Client: The target is the CARD domain of human caspase recruitment domain-containing protein 11: EEDALWENVECNRHMLSRYINPAKLTPYLRQCKVIDEQDEDEVLNAPMLPSKINRAGRLLDILHTKGQRGYVVFLESLEFYYPELYKLVTGKE

The starting nanobody, numbered sequentially rather than by an antibody scheme, is: QLQLVESGGGLVQAGGSMRLSCAASRNIDDYIMGWHRQAPGKQRELVAKILGDLTLYADSVKGRFTISRDNTKNTVYLQMNSLKVEDTAVYYCAAYDLDDEEYYWGQGTQVTVSS

Predicted starting complex, target first:
């Protein structure tokens, strides 16, 4: 069930990683407490993540570890900051 | 400035088929491309959109219309099958830039479906 929710995100991982900027989403994710300061630092500031695509991928990996809560809050952040991408990923008009 | 030019519209009998094309003035890889339509006296409505391999269709056209793209030609297509009188509208090509959050529109092409 948890894996089924994240399967949709994983099917769209390439598109999500290409088009989202993690720095745009992490303040909301912090406010909702789905990620903490260490998570945010790892995503935004780690020297081993030199590109936006790598940082987006790491953010998605971290959110996946948060289960259903990670999925729900991620989709909320996507709806708020990338509404047209949200519609495509979820199939909503 | 991204420019979009539609072609392929015209008159067709109900049950028939028609293919619309939208030529873009530059690379479209990073745009959400789409088709919208506006019937007389109605608001413009989404018909279909595409980004990469992801597609979305309005319920009223699912199974009858297919959006596709050819990035080597910077062109988006709308294949319209099993046309109905209610599909009569001006069809507009649209491109949405995720970075700028701006829409670019073509001039529109008339599709008229006769019974």

Consultant: Every structure and every effect on binding here is a computed prediction, not a measurement.

Client: Before I put L56Y and Y103H on the order sheet, do they hurt binding?

Consultant: No, they are predicted to help, and this design becomes the parent for the next step. In CDR2, Leu56 lies against the target's Gly91 and Lys92, while the larger tyrosine reaches Lys92 and Glu93. In CDR3, Tyr103 only grazes target Glu84, and histidine makes no lasting contact. The ring at 56 may suit the target's tail, but neither mutation is tested alone.

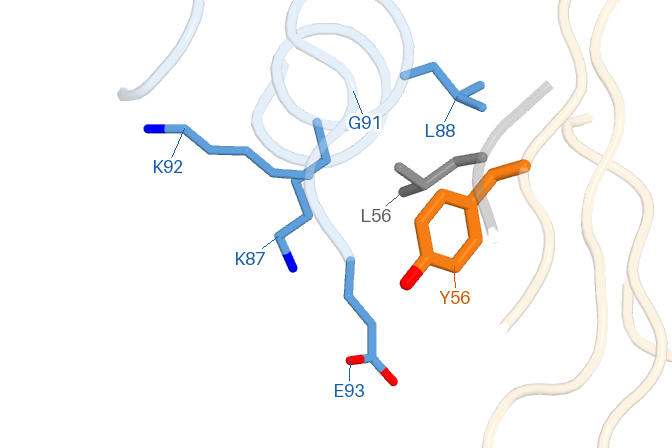
L56Y near target Gly91, Lys92 and Glu93, with the old side chain gray, the new one orange and target residues blue. In every panel, a dashed line is a polar contact in that particular model; the discussion ignores those that don't recur across predictions.

Client: True or false: D29E with Y56R would cost some binding.

Consultant: True, a slight loss is predicted, so the parent stays. In CDR1, Glu29 keeps aspartate's salt bridge to target Arg18 and backbone hydrogen bond to target Tyr19, and adds packing against Arg18. Arg56 leaves the target's Lys92 and Glu93 for Leu88, bonding to its backbone, while binder Leu54 loses target Val89.

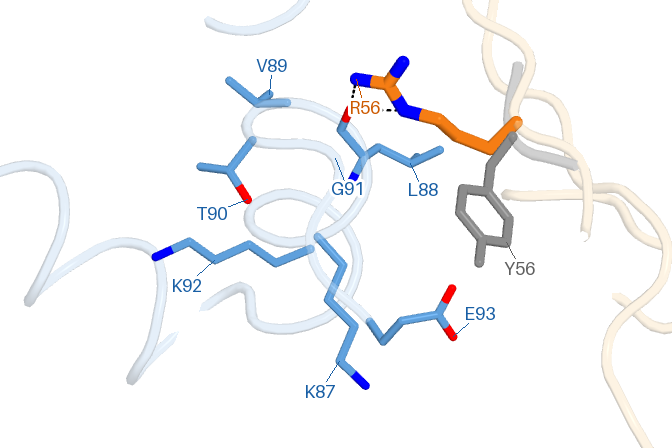
Y56R beside the target stretch from Lys87 to Glu93.

Client: After L54G and Y56L, does the binder attach better?

Consultant: No, predicted binding is far worse, and both are dropped. In the parent, CDR2's Leu54 rests on the target's Met15, Leu88 and Val89. Glycine would leave that hydrophobic patch uncovered and loosen the loop, while Leu56 gives up the ring. That is inference, since the mutant cannot be placed reliably on the target.

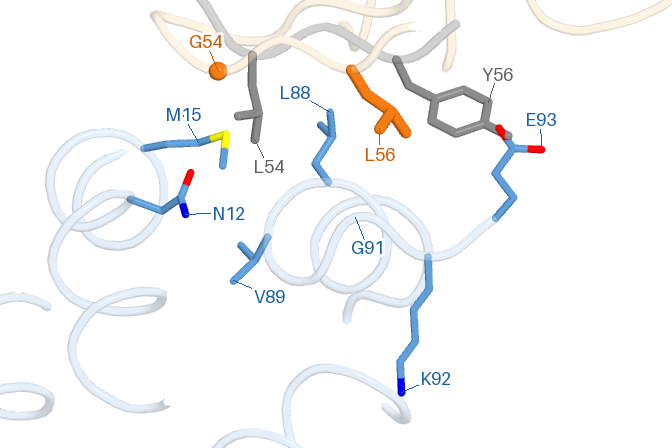
L54G and Y56L with target Met15, Leu88, Val89 and Lys92.

Client: Would E101W disrupt binding?

Consultant: No, modelled binding looks undisturbed, and the parent stays. CDR3's Glu101 only brushes target Lys24 and Tyr81. Tryptophan lies against target Tyr81 and Pro83 and bonds to the Tyr81 backbone. However, binder Asp30 loses target Arg18 and Tyr19, and binder Ile32 loses target Leu88, which may cancel the gain.

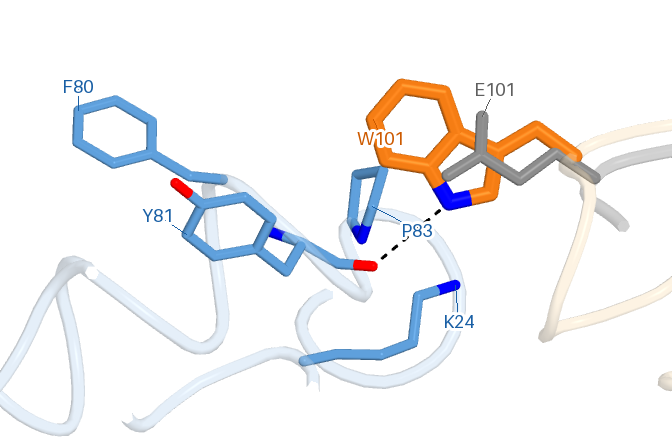
E101W near target Lys24, Tyr81 and Pro83.

Client: Would Y56K strengthen the grip?

Consultant: No, it weakens the predicted grip, so tyrosine stays. Lysine forms a salt bridge with target Glu93 and hydrogen bonds to the Gly91 and Lys92 backbone, but the ring's packing is gone. Polar bonds compete with water and may not repay the cost of fixing a flexible side chain.

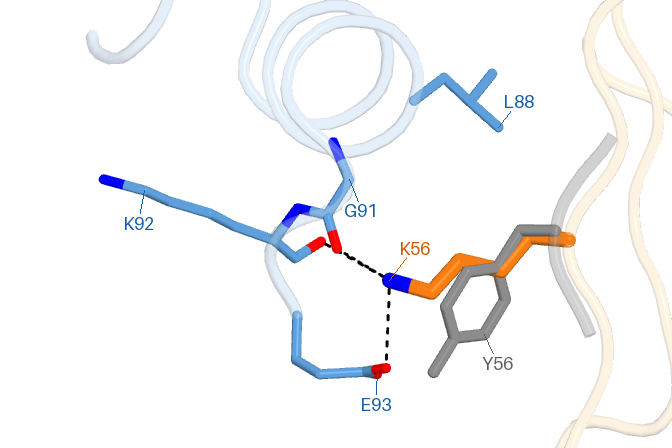
Y56K with target Gly91, Lys92 and Glu93.

Client: If we introduced Y56R and L98I, should we expect improvement?

Consultant: No, expect no meaningful change, and the parent stays. Arg56 bonds to the backbone of target Leu88 and Val89. In CDR3, Ile98 keeps leucine's contacts with target Tyr19 and Leu85 and adds Tyr82. Binder Asp30 and Leu54 lose some packing, so gains and losses may balance.

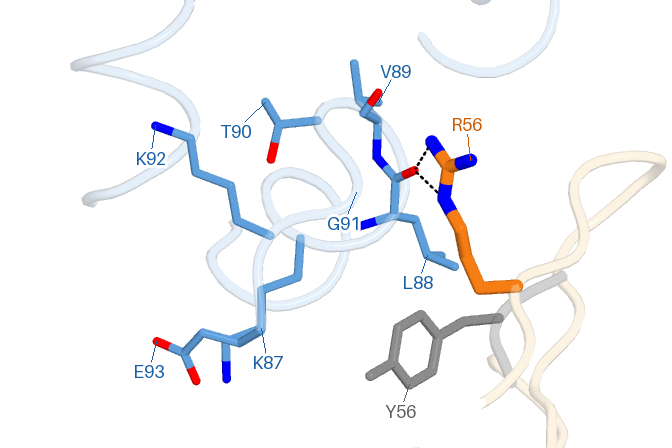
Y56R near target Leu88, Val89 and Gly91.

Client: Before I order K49V with Y56R, does that pair hurt binding?

Consultant: Yes, predicted binding suffers, and the pair is dropped. CDR2's Lys49 forms a salt bridge with target Glu84 and touches Leu88; the short, neutral valine keeps only the Leu88 contact. Arg56 again bonds to the target's backbone. The lost charge pair may matter, but its effect is not isolated.

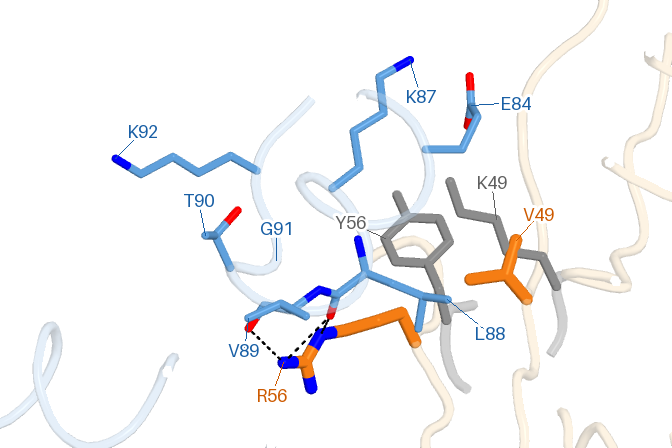
K49V and Y56R with target Glu84, Leu88 and Val89.

Client: True or false: D29E with E101Q would cost some binding.

Consultant: False; a slight gain is predicted, making this the new parent. The longer Glu29 lies along target Arg18 while keeping the salt bridge. Gln101 sheds a negative charge and only skims target Tyr81 and Pro83. Binder Leu54 also picks up target Asn12. This step cannot tell us which mutation helps.

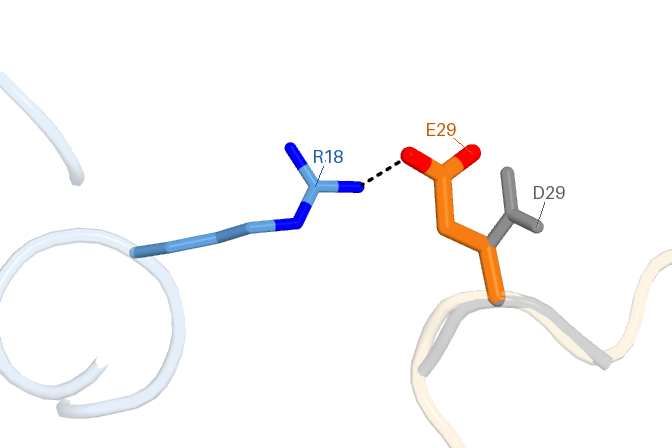
D29E beside target Arg18.

Client: Does the binder attach better after L98Y?

Consultant: No, it is predicted to attach far less well, so leucine stays. Binder Leu98 sits against target Tyr19, and a bulky ring with a hydroxyl may not fit there. No dependable bound arrangement emerges to confirm that.

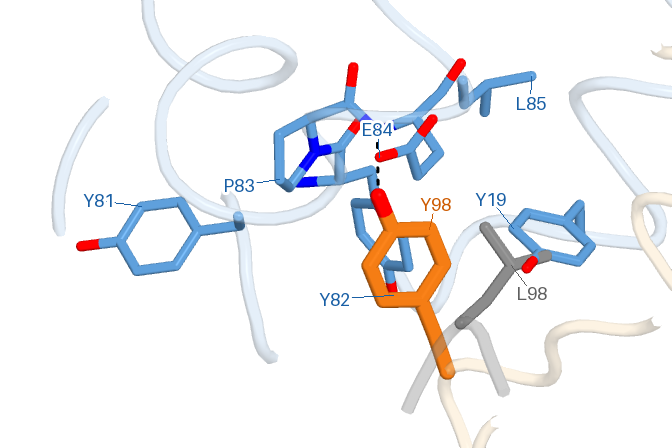
L98Y among target Tyr19, Tyr82 and Leu85.

Client: Would E29I with Y56R disrupt binding?

Consultant: Yes, computed binding declines, and neither is kept. Ile29 still touches target Arg18 and keeps the backbone bond to Tyr19, but cannot form a salt bridge. Arg56 turns to target Leu88, binder Lys49 loses its bridge to target Glu84, and binder Leu54 loses target Asn12 and Val89. Any of these could contribute.

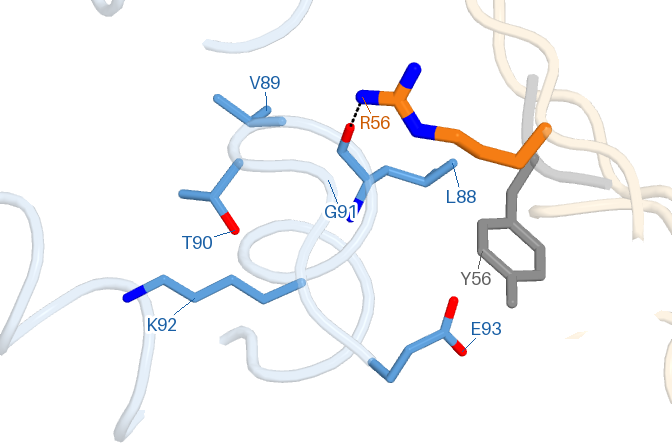
Y56R alongside target Leu88 through Glu93.

Client: Would Y56H strengthen the grip?

Consultant: No, the modelled grip is slightly weaker, so the parent stays. Histidine hydrogen-bonds to target Glu93 but lacks tyrosine's packing against Lys92 and Glu93. As with lysine, a polar bond seems not to replace that surface contact.

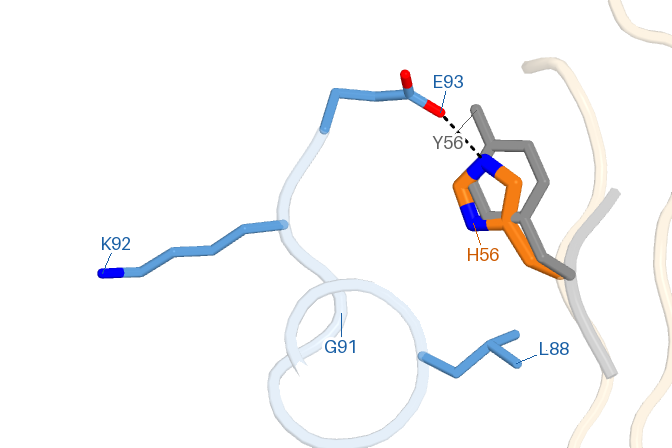
Y56H near target Lys92 and Glu93.

Client: If we introduced E29I and Q101N, should the binder improve?

Consultant: No, expect a decline; both are dropped. Ile29 again forfeits the salt bridge to target Arg18, while Asn101, like glutamine, hardly reaches target Tyr81 and Pro83. Both designs with Ile29 fare worse, which casts suspicion on it, though each carries a second mutation.

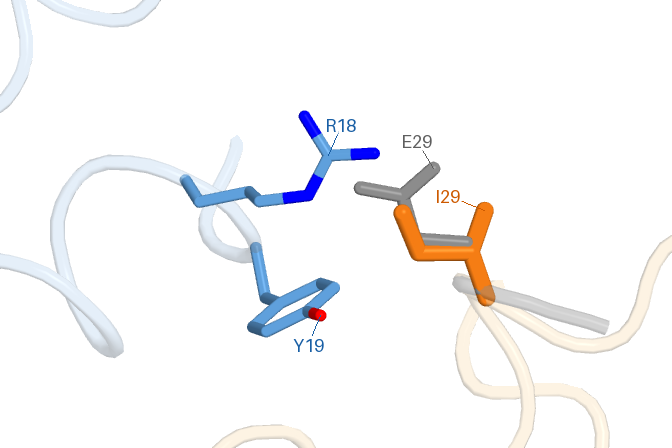
E29I with target Arg18 and Tyr19.

Client: Before E29W goes on the order sheet, does it hurt binding?

Consultant: No, it is predicted to be essentially neutral, and Glu29 stays. Tryptophan also loses the salt bridge, but lies against both Arg18 and Tyr19 of the target and keeps the backbone bond. The charge therefore seems dispensable when a broad ring supplies other contact.

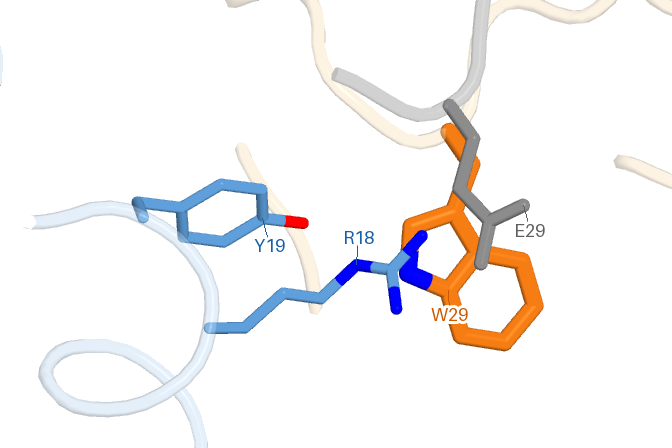
E29W beside target Arg18 and Tyr19.

Client: True or false: G52E with L98I would cost some binding.

Consultant: False; predicted binding is about the same, so the parent stays. CDR2's Gly52 scarcely meets the target, whereas glutamate forms a salt bridge with its Arg18 and hydrogen bonds with His14 and Tyr19. Ile98 adds target Tyr82. Binder Glu29 and Leu54 lose some packing, possibly offsetting these additions.

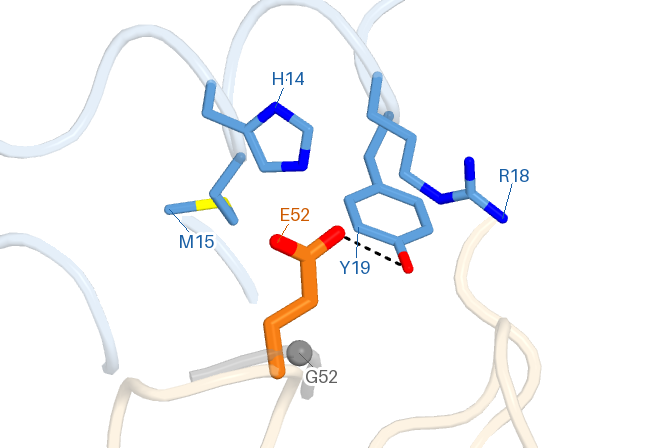
G52E among target His14, Met15, Arg18 and Tyr19.

Client: After E29D, does the binder attach better?

Consultant: No, it is expected to attach about as before, and Glu29 remains. Aspartate loses the packing against target Arg18 but keeps the salt bridge and the backbone bond to Tyr19. Either acid seems to serve, hinting that Gln101 contributes to the earlier slight gain.

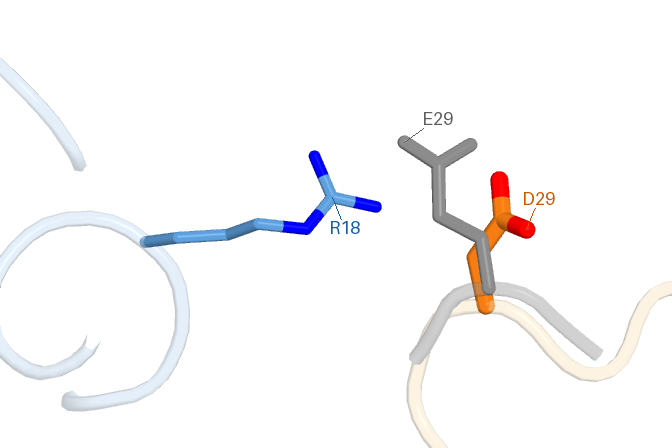
E29D next to target Arg18.

Client: Would L51I with D99Y disrupt binding?

Consultant: Yes, the predicted loss is large, and both are dropped. CDR2's Leu51 spans target Tyr19 and Leu88, while CDR3's Asp99 only grazes target Tyr82. Branching near the backbone at 51 could spoil the fit, or tyrosine could reshape CDR3. The mutant's placement is too uncertain to decide.

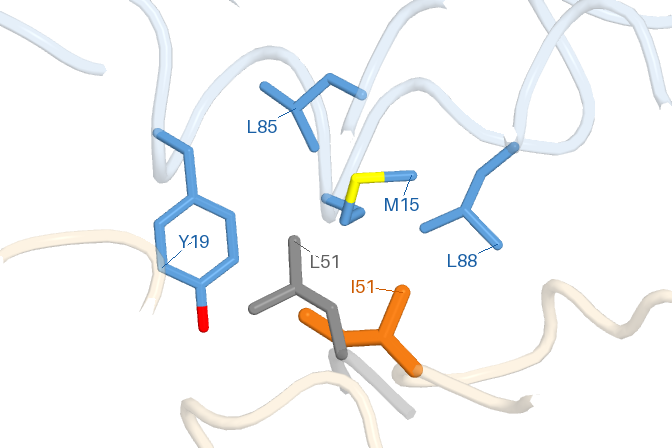
L51I with target Met15, Tyr19, Leu85 and Leu88.

Client: Would Y56R with H103W strengthen the grip?

Consultant: Yes, slightly, by prediction, and this becomes the parent. Arg56 bonds to the backbone of target Leu88 and Val89 and rests against Leu88 and Gly91. Trp103 reaches target Glu84, where histidine has no steady contact, although binder Lys49 loses its bridge to that residue. Binder Gln101 gains a bond to the target's Tyr81 backbone. Earlier Arg56 designs bring no gain, so tryptophan or the combination may be responsible.

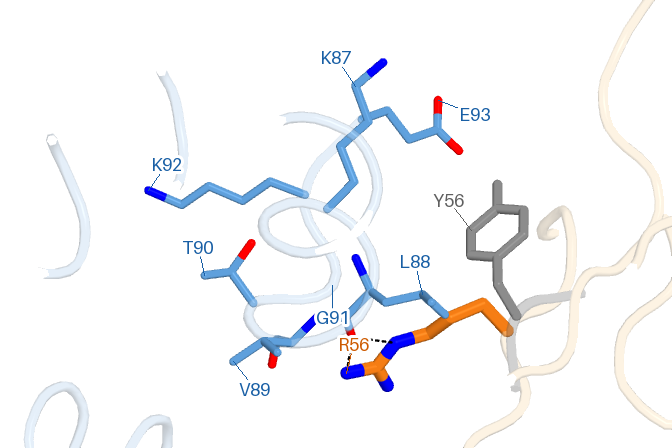
Y56R with target Leu88, Val89 and Gly91.

Client: If we introduced G52E alone, should we expect improvement?

Consultant: Yes, a slight improvement is expected, and it is carried forward. Where glycine has no lasting contact, Glu52 lies against target Met15 and Tyr19, hydrogen-bonds to Tyr19 and pairs with Arg18. An acid of this reach appears to suit the positive charge bordering the hydrophobic patch.

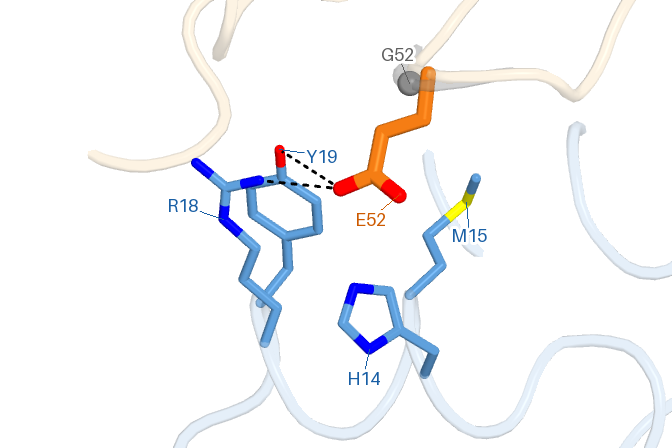
G52E near target Met15, Arg18 and Tyr19.

Client: Before I order L98I on this parent, does it hurt binding?

Consultant: No, it plainly helps in the prediction, and it is kept. Isoleucine retains target Tyr19 and adds Tyr82, suggesting a better fit from a different shape at the same size. The contacts do not fully explain why its earlier pairings are neutral.

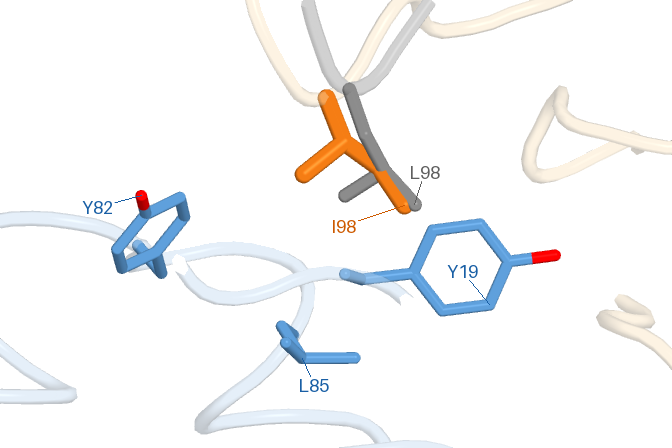
L98I among target Tyr19, Tyr82 and Leu85.

Client: Which design is best overall?

Consultant: That one, carrying D29E, G52E, L56R, L98I, E101Q and Y103W. It is predicted to bind far better than the start, with moderate confidence in the modelled interface: QLQLVESGGGLVQAGGSMRLSCAASRNIEDYIMGWHRQAPGKQRELVAKILEDLTRYADSVKGRFTISRDNTKNTVYLQMNSLKVEDTAVYYCAAYDIDDQEWYWGQGTQVTVSS

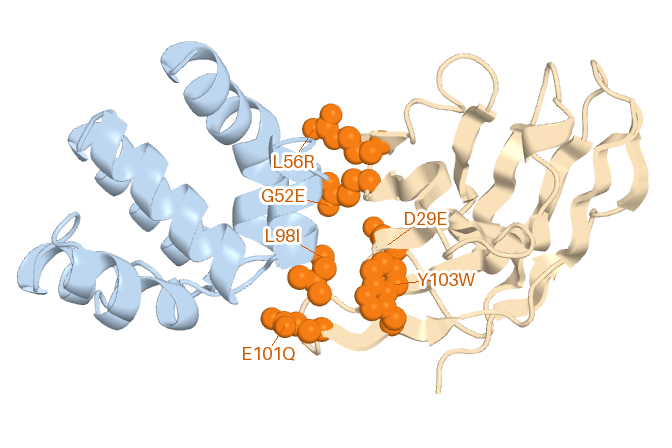
The whole final complex, with the target pale blue, the binder pale orange and side chains that differ from the start as orange spheres.

Client: What does this target want from a binder?

Consultant: The predictions favor aliphatic side chains over the target's Met15, Tyr19, Tyr82 and Leu88, supplied by binder Ile32, Leu51, Leu54 and Ile98. Beside them, acids at binder positions 29, 30 and 52 meet target Arg18, though 29 tolerates tryptophan. Binder Tyr96 and Trp103 lay rings against target Glu84, and Gln101 bonds to the target's Tyr81 backbone. Binder position 56 seems to need packing, from tyrosine or, alongside Trp103, arginine.

They disfavor tyrosine at 98 and lysine or, mildly, histidine at 56. Gly54, Val49, Ile29 and the combination of Ile51 with Tyr99 are also suspect in the binder, though seen only in paired mutations. Extra contacts alone do not ensure a predicted gain, so judge each mutation in the parent that will carry it.